# Three Methionines in a Row: Designing a Binder for a Yippee-like Protein

What should a binder offer a surface strand that carries three methionines side by side? Methionine is greasy, flexible and uncharged, so it offers a partner shape and little else. The last of the three is the most distinctive residue of this site, and much of what follows happens around it.

The target is Protein yippee-like from Mesangiospermae, the large group that holds most flowering plants; the sequence may be one domain of the full protein. The binder is a minibinder of 78 residues. Everything here, structures and outcomes alike, is computed: each result is a predicted change in binding, and none has been measured.

Target sequence: MGRLFVLTLEGKIYSCKHCGTHLALSESIVSKSFHCRHGKAYLFSKVVNVTSGEIENRMMMTGMHTVADIFCVCCGSIVGWKYETAHEKSQKYKEGKSVLERFKISGPDGSHYWASHETHVAGSDADDV

Starting binder sequence: PFKLSDRTIEVLRELRREVRRYFSRDDPEFIALMVAIMRDLHRQVEENGGSAEAIAFTQAFAEIMGLDGMPANPPRNQ

Folding the sequences together gives this model.
């Protein structure tokens, strides 16, 4: 195919669960207090190696936003969304930042998120620190 | 910009700590309950003209309880 420019990150890396492409550094996490329909999600200040889908309006629990879904450049898996604009002033800190859905990514130690009963062990979800 | 009091924020964080002693943040029953509460809060905000304080509380509740990013309403075609 044509050339594919894939950045290689160094440090504590979140990667595409399907193909291992580097997506973000742990140090870029802004908040772990996000949730998508299917599980936990994290807001990152910077995400790499993704393409954006169409921009659309979404009414979220925190107000109206315009967002675009983001996809791994290597395998095409949807991995989250990027915030384009926020209507509420208190939410504008999200603009330009991206959410990665935890169950779509592997953590820095290769860990995978699962919604098993084992996540109910007190304080044992190590990636939620 | 309107800000909730430090006391209100601390009360919400205390609630979060207590809830997490018994439920993971992504327990389906807990999430369903939180979604129902959030939808009621949004309905009340809309019915009452959307005071800045009520909007700020609703946003803080969602953020603190880990629901940021959740759709406020289901799509019609779901």
């Amino acid at each position: 195919m044509g050339r594919l420019f894939v950045l290689t990150l160094e440090g504590k890396i979140y990667s595409c669960k399907h193909c291992g492409t580097h997506l973000a550094l742990s140090e870029s996490i802004v908040s772990k207090s996000f949730h998508c329909r299917h599980g936990k999600a994290y807001l990152f200040s910077k995400v790499v190696n993704v393409t954006s889908g169409e921009i659309e309006n979404r009414m979220m629990m925190t107000g109206m936003h315009t967002v675009a879904d983001i996809f791994c450049v290597c395998c095409g898996s949807i991995v989250g969304w990027k915030y384009e604009t926020a209507h509420e002033k208190s939410q504008k800190y999200k603009e330009g930042k991206s959410v990665l859905e935890r169950f779509k990514i592997s953590g820095p130690d290769g860990s995978h998120y699962w919604a098993s009963h084992e996540t109910h062990v007190a304080g044992s979800d190590a990636d939620d620190v | 910009p309107f800000k909730l009091s430090d006391r209100t924020i601390e009360v919400l964080r205390e609630l979060r700590r207590e809830v997490r002693r018994y439920f993971s943040r992504d327990d389906p029953e807990f999430i369903a309950l939180m979604v129902a509460i959030m939808r009621d809060l949004h309905r009340q905000v809309e019915e009452n003209g959307g005071s800045a304080e009520a909007i700020a509380f609703t946003q803080a509740f969602a953020e603190i309880m880990g629901l940021d990013g959740m759709p406020a309403n289901p799509p019609r075609n779901q």

The methionines are the target's M59, M60 and M61. In the starting model, the binder's helix 2 lays V35, M38 and H42 against the target's M61. The loop after helix 3 brings M70 to the same methionine, while the backbone of A72 pairs with that of the target's M59. Around this greasy center lie polar and charged target residues: S90 and Q91 near helix 3, and K94 near the loop.

## The loop beside the methionine strand

G69 sits in the binder's loop after helix 3, close to the target's F34, H35, M60, W81 and Y83 but hardly touching them. What if it gains a short, negatively charged side chain, G69D?

The variant comes out far ahead in the prediction, and it becomes the working design. D69 now rests against the target's M60 and hydrogen-bonds to Y83. The binder also shifts, and R25 loses its hydrogen bonds to the backbone of the target's K32 and F34. A plausible reason for the gain is that aspartate gives Y83 a polar partner, which glycine, having no side chain, cannot.

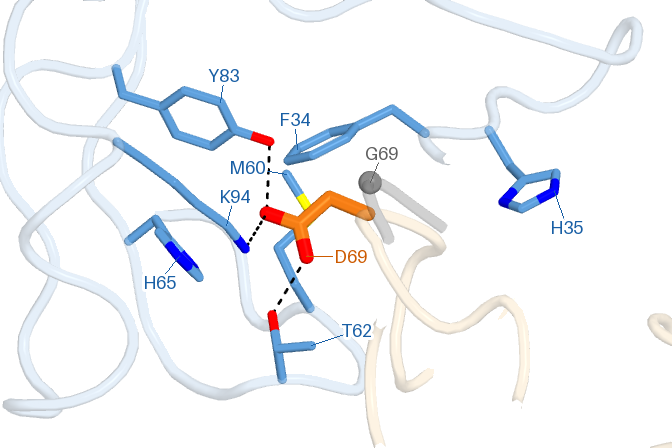
Close-up of G69D with the target's F34, H35, M60, T62, H65, Y83 and K94; the old side chain is gray, the new one orange and the target's residues blue. Each close-up shows one of several predicted models, with close polar atoms joined by dashes; the text goes by what most predictions agree on, which may be fewer bonds.

Next door is M70, which lies against the target's H35 and M61 and pairs its backbone with that of M61. Would a large aromatic ring cover more of this surface, as in M70W?

In the prediction this one comes out far behind, so the working design stays as it is. The model finds no placement for W70 that it trusts, which leaves no new contacts to read. Tryptophan is much bulkier than methionine, and it may simply be too large for the space; that is an inference.

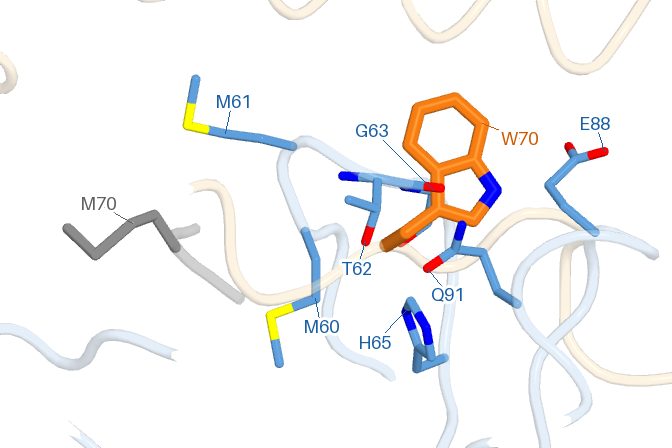
Close-up of M70W, laid onto the earlier design's pose, with the target's M60, M61, T62, G63, H65, E88 and Q91.

What about three substitutions together: M38T on helix 2, with G66Y and D69Y in the loop?

The variant comes out far behind in the prediction and is set aside. Before the change, M38 touches the target's T62, the backbone of G66 hydrogen-bonds to H35, and D69 holds M60 and Y83. Afterwards none of the three new residues has a reliable position. Two tyrosines add a lot of bulk to a short loop, which may be part of the trouble, but the result cannot be divided among the three.

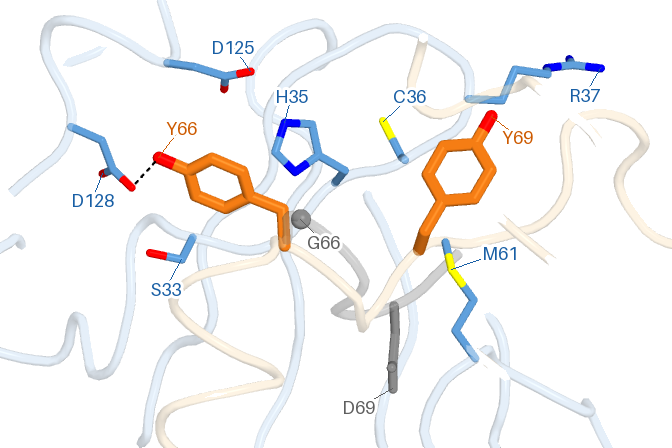
Close-up of D69Y and G66Y with the target's S33, H35, C36, R37, M61, D125 and D128.

## Helix 3 and the turn that follows it

T58, on helix 3, lies against the target's S90. Valine has nearly the same size but no hydroxyl. Does T58V matter?

It does: the variant comes out plainly ahead in the prediction, and V58 is carried forward. The contacts do not say why. V58 touches S90 just as T58 did, and the one recorded change elsewhere is a loss, as the binder's V35 no longer rests against the target's M61.

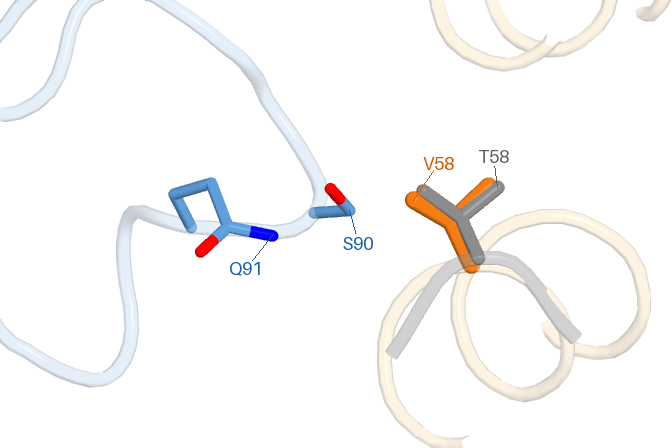
Close-up of T58V with the target's S90 and Q91.

G66, where helix 3 gives way to the loop, now only grazes the target's H35. Can the spot take a longer polar side chain, G66Q?

The prediction puts this variant far behind, and the working design keeps its glycine. Q66 has no dependable placement in the model. Glycine is the smallest residue, so the likeliest reading is that a longer side chain crowds this turn.

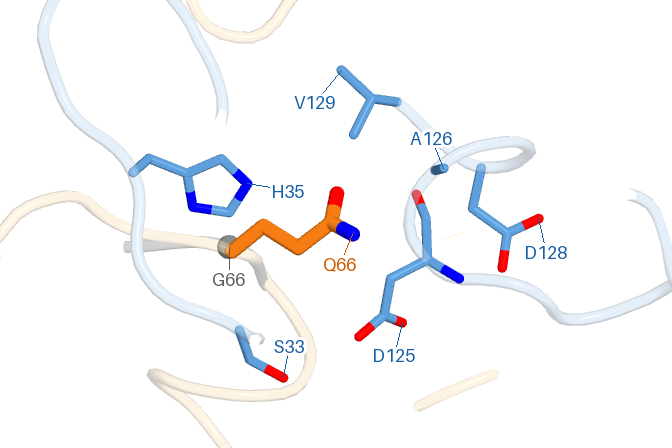
Close-up of G66Q, laid onto the earlier design's pose, with the target's S33, H35, D125, A126, D128 and V129.

F23 lies in the loop before helix 2 and makes no lasting contact with the target. What does adding one hydroxyl do, in F23Y?

Far behind is where this variant comes out in the prediction, and it is not kept. Y23 makes no lasting contact either. The binder does settle differently, and E63 on helix 3 no longer touches the target's S33. That is too little to explain so large a drop, so the cause stays open.

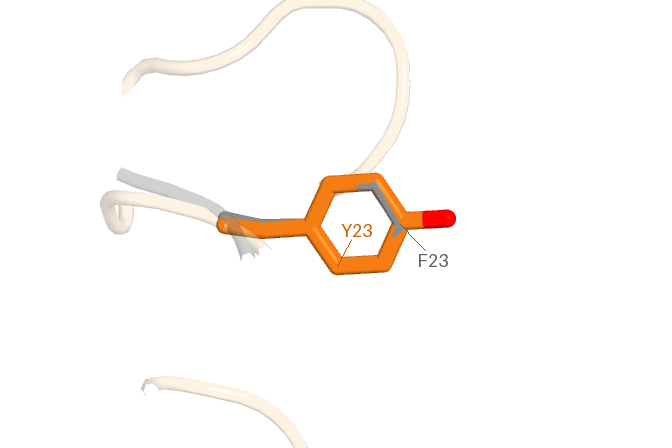
Close-up of F23Y, with the old binder laid onto the new pose and no target residue near enough to be drawn.

Now consider three substitutions along the path from helix 3 into the loop: E63K, M70L and A72Q. How does the set fare?

It comes out far behind in the prediction, and the working design is unchanged. L70 keeps every contact M70 had with the target's H35 and M61. K63 still touches S33 but loses E63's hydrogen bond to it. Q72 keeps its backbone pairing with M59 but no longer rests against M60 and M61. The losses fall at positions 63 and 72, which may mean the trouble lies there, though the three were never separated.

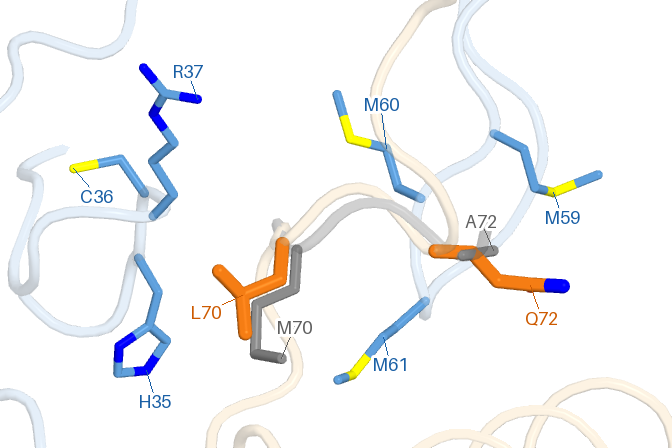
Close-up of M70L and A72Q with the target's H35, C36, R37, M59, M60 and M61.

## From the loop to the charged rim

By now D69 is well connected: it pairs backbones with the target's H35, touches M60 and Y83, hydrogen-bonds to T62 and Y83, and forms a salt bridge with K94. What if it becomes asparagine, D69N, alongside R25Y and Q59D?

This variant comes out far behind in the prediction and goes no further. R25 had touched the target's H35 and hydrogen-bonded to it, and Q59 had hydrogen-bonded to the backbone of S90. The model is unsure where all three replacements go. Asparagine is neutral, so it cannot keep the salt bridge with K94, but whether that loss decides the result cannot be told from a triple change.

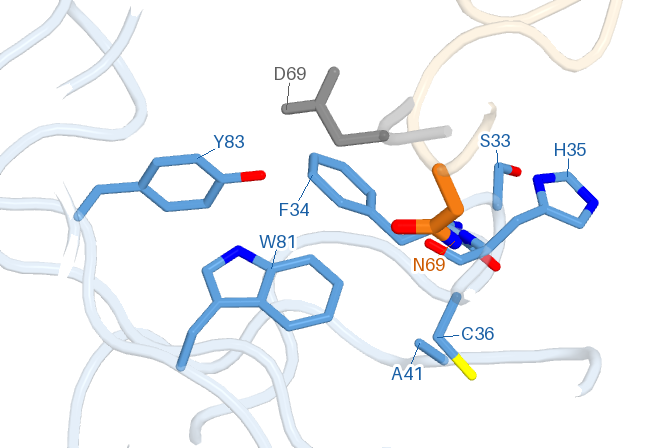
Close-up of D69N, laid onto the earlier design's pose, with the target's S33, F34, H35, C36, A41, W81 and Y83.

Suppose D69 becomes the longer glutamine instead, D69Q, together with L67M and P75L. Is that easier to accommodate?

Again the prediction places the variant far behind, and the working design stands. L67 had rested against the target's M61 and P75 against R37. None of the three new side chains finds a position the model trusts. L67M exchanges one greasy residue for another, so it looks the mildest on paper, yet nothing here clears or blames any of them.

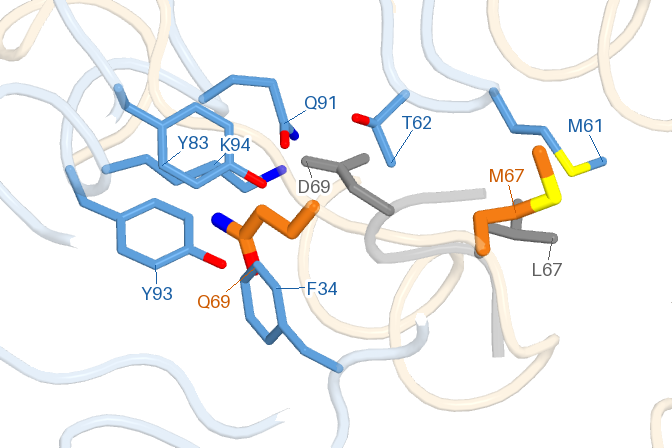
Close-up of D69Q and L67M, laid onto the earlier design's pose, with the target's F34, M61, T62, Y83, Q91, Y93 and K94.

At the far end of helix 2, E46 forms a salt bridge with the target's K89, although the target's E88, of like charge, is also close. Is the charge worth keeping, or will a small neutral residue do, E46S?

The serine variant comes out far behind in the prediction, so E46 stays. S46 has no firm placement. Serine carries no charge and cannot form a salt bridge with K89, and that loss is the probable reason.

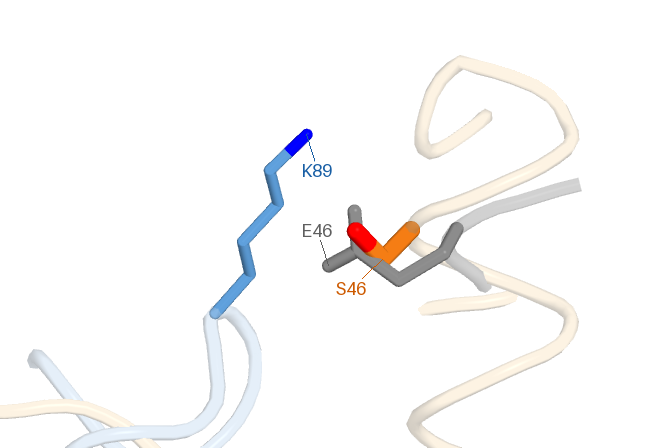
Close-up of E46S, laid onto the earlier design's pose, with the target's K89.

## Helix 2, helix 3 and the loop together

What if D69 returns to glycine, D69G, while F23Y and H42N are made at the same time?

The combination comes out plainly ahead in the prediction, and all three substitutions enter the working design. N42 keeps the hydrogen bond H42 made to the backbone of the target's T62, still touches E88, and adds a hydrogen bond to S90. V35 and M38 now rest against M61, and N73 hydrogen-bonds to R37. Against this, G69 gives up D69's bonds and salt bridge, and Q59 no longer touches S90. The new contacts may outweigh the lost ones, but no single substitution can take the credit. F23Y fell far behind alone, and G69D had helped in an earlier setting, so the value of these residues seems to depend on their surroundings.

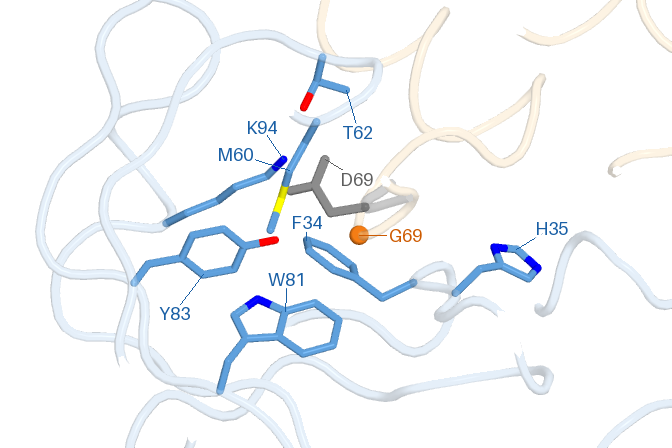
Close-up of D69G with the target's F34, H35, M60, T62, W81, Y83 and K94.

A62, on helix 3, comes only marginally near the target's T62. Is there room for a long, positively charged side chain, A62R?

In the prediction the variant comes out far behind, and alanine remains. R62 has no position the model can vouch for. Arginine is far larger than alanine, so crowding is a reasonable inference.

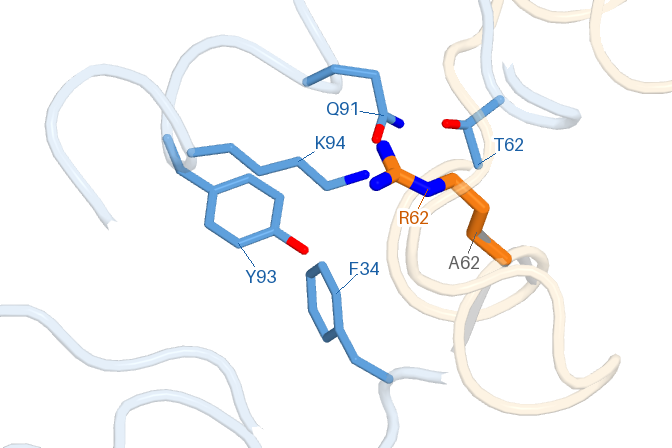
Close-up of A62R, laid onto the earlier design's pose, with the target's F34, T62, Q91, Y93 and K94.

L67 follows in the loop, resting against the target's M61. Could an aromatic ring do the same job, L67Y?

The tyrosine variant comes out far behind in the prediction, and leucine is kept. Y67 touches T62 instead of M61, and the binder's N73 loses its side-chain hydrogen bond to R37. Leucine is wholly greasy and tyrosine is not, so losing a greasy contact with M61 may be what hurts.

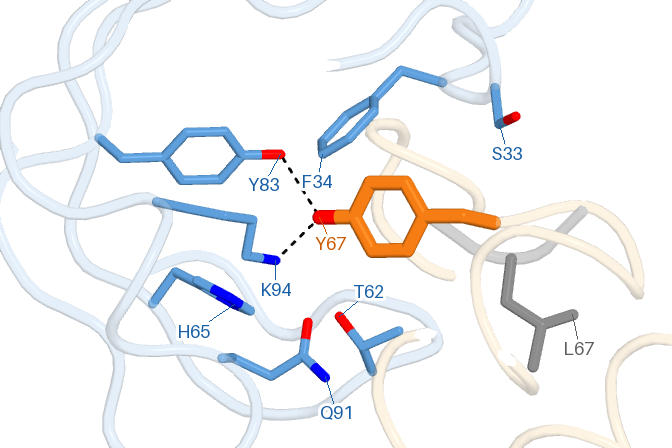
Close-up of L67Y with the target's S33, F34, T62, H65, Y83, Q91 and K94.

## The loop's far end and the edge of helix 2

N73 hydrogen-bonds to the target's R37 through both its backbone and its side chain. What if it becomes glutamate, N73E, with R39F and I64F made on the helices?

The variant comes out far behind in the prediction and is dropped. The model gives no reliable position for any of the three. Glutamate's negative charge would not obviously clash with a positive arginine, and neither R39 nor I64 makes lasting contact with the target, so the contacts leave this result unexplained.

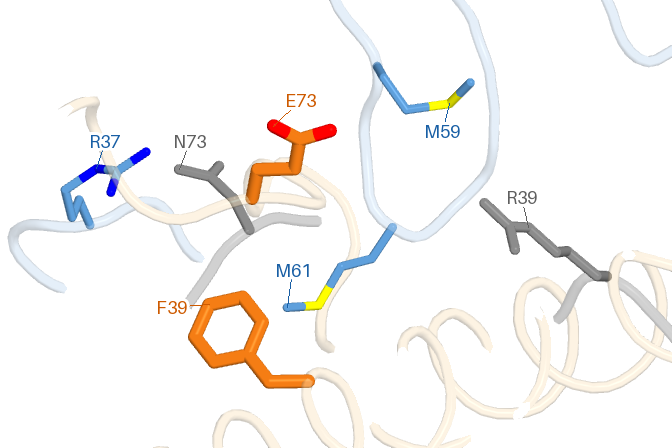
Close-up of N73E and R39F with the target's R37, M59 and M61.

How much can change around the methionines at once, with M38F, M70Q and A72P?

Too much changes here, it seems: the variant comes out far behind in the prediction, and the working design holds. The binder shifts. F38 and Q70 both leave the target's M61, M34 loses it too, and only P72 moves onto it. The backbone pairing of A72 with M59 disappears, as does N42's bond to the backbone of T62. Thinner greasy cover over M61 may contribute, though the three substitutions cannot be told apart.

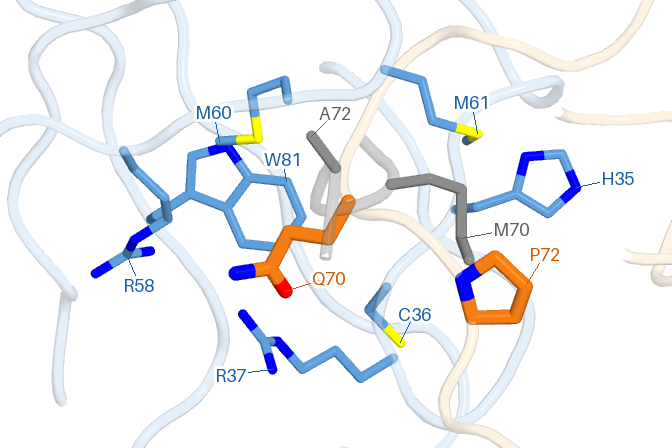
Close-up of M70Q and A72P with the target's H35, C36, R37, R58, M60, M61 and W81.

I31, near the start of helix 2, also touches the target's M61. Does a charged residue spoil that, I31E?

The variant comes out level in the prediction, so the working design keeps I31. E31 still rests against M61. Glutamate has a short greasy stretch before its charged end, which may be enough for this contact.

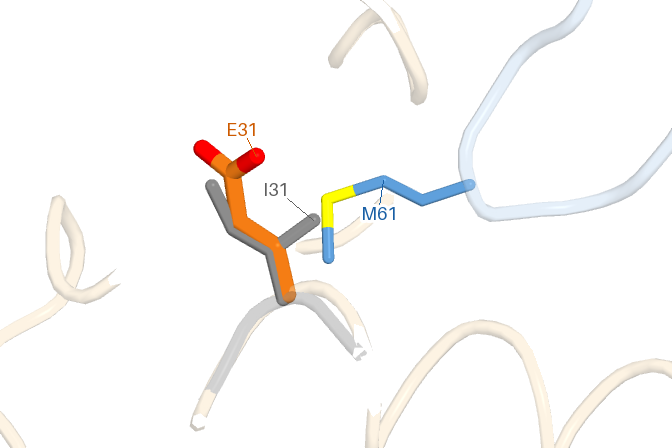
Close-up of I31E with the target's M61.

R25, in the loop before helix 2, lies against the target's H35. Will lysine, which keeps the positive charge, serve as well, R25K?

Neither ahead nor behind, the variant comes out about even in the prediction, and R25 is retained. K25 makes no lasting contact with the target. The touch on H35 therefore appears to count for little.

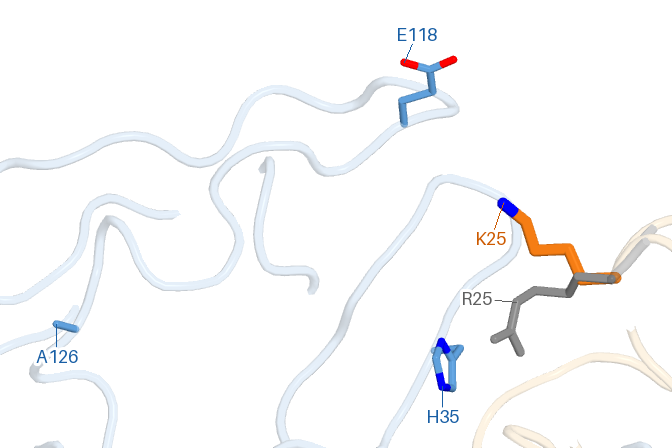
Close-up of R25K with the target's H35, E118 and A126.

## The whole interface

The best design overall is the one carrying F23Y, H42N and T58V, with glycine at 69 as at the start. It comes out far ahead of the starting design in the prediction, and the model is confident of its interface.

Final binder sequence: PFKLSDRTIEVLRELRREVRRYYSRDDPEFIALMVAIMRDLNRQVEENGGSAEAIAFVQAFAEIMGLDGMPANPPRNQ

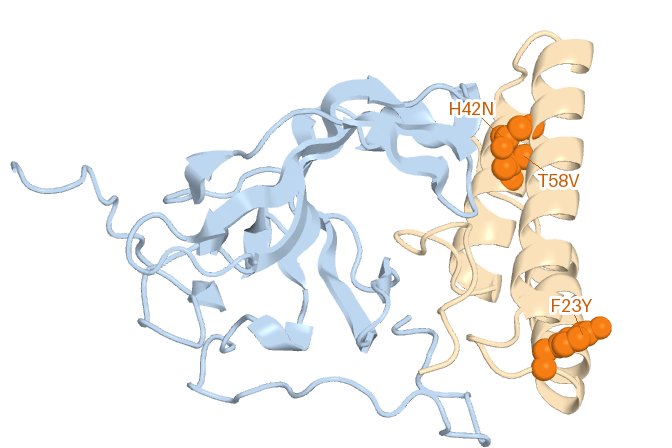
The whole final complex, with the target pale blue, the binder pale orange, and the side chains that differ from the start as orange spheres.

## What this target wants from a binder

The predictions favor greasy, well-fitted cover over the target's M61. In the final model M34, V35 and M38 on helix 2 supply it, along with L67 and M70 in the loop. Tyrosine at 67 and tryptophan at 70 each fall far behind alone, so large aromatics look like a poor choice at those two positions. I31 touches M61 too, but it tolerates glutamate.

They also favor small residues where helix 3 meets the loop. Alanine at 62 and glycine at 66 do better than the long side chains tried alone there, arginine and glutamine.

Around the greasy center, polar and charged partners matter. E46 should stay acidic to face the target's K89, and D68 forms a salt bridge with K94 in the final model. N42 reaches both T62 and S90, a promising arrangement, though its substitution was never tested alone. Valine suits position 58 better than threonine, for reasons the contacts do not show.

The backbone of the loop carries weight of its own, with M70 pairing with M61 and A72 with M59. The variants that changed A72 fell behind, but always in company, so caution there is sensible rather than proven.

Two positions resist a simple rule. Aspartate at 69 helps the starting design, yet glycine returns in a combination that does better still. Tyrosine at 23 falls behind alone but belongs to that same combination. Both are best judged again whenever their neighbors change.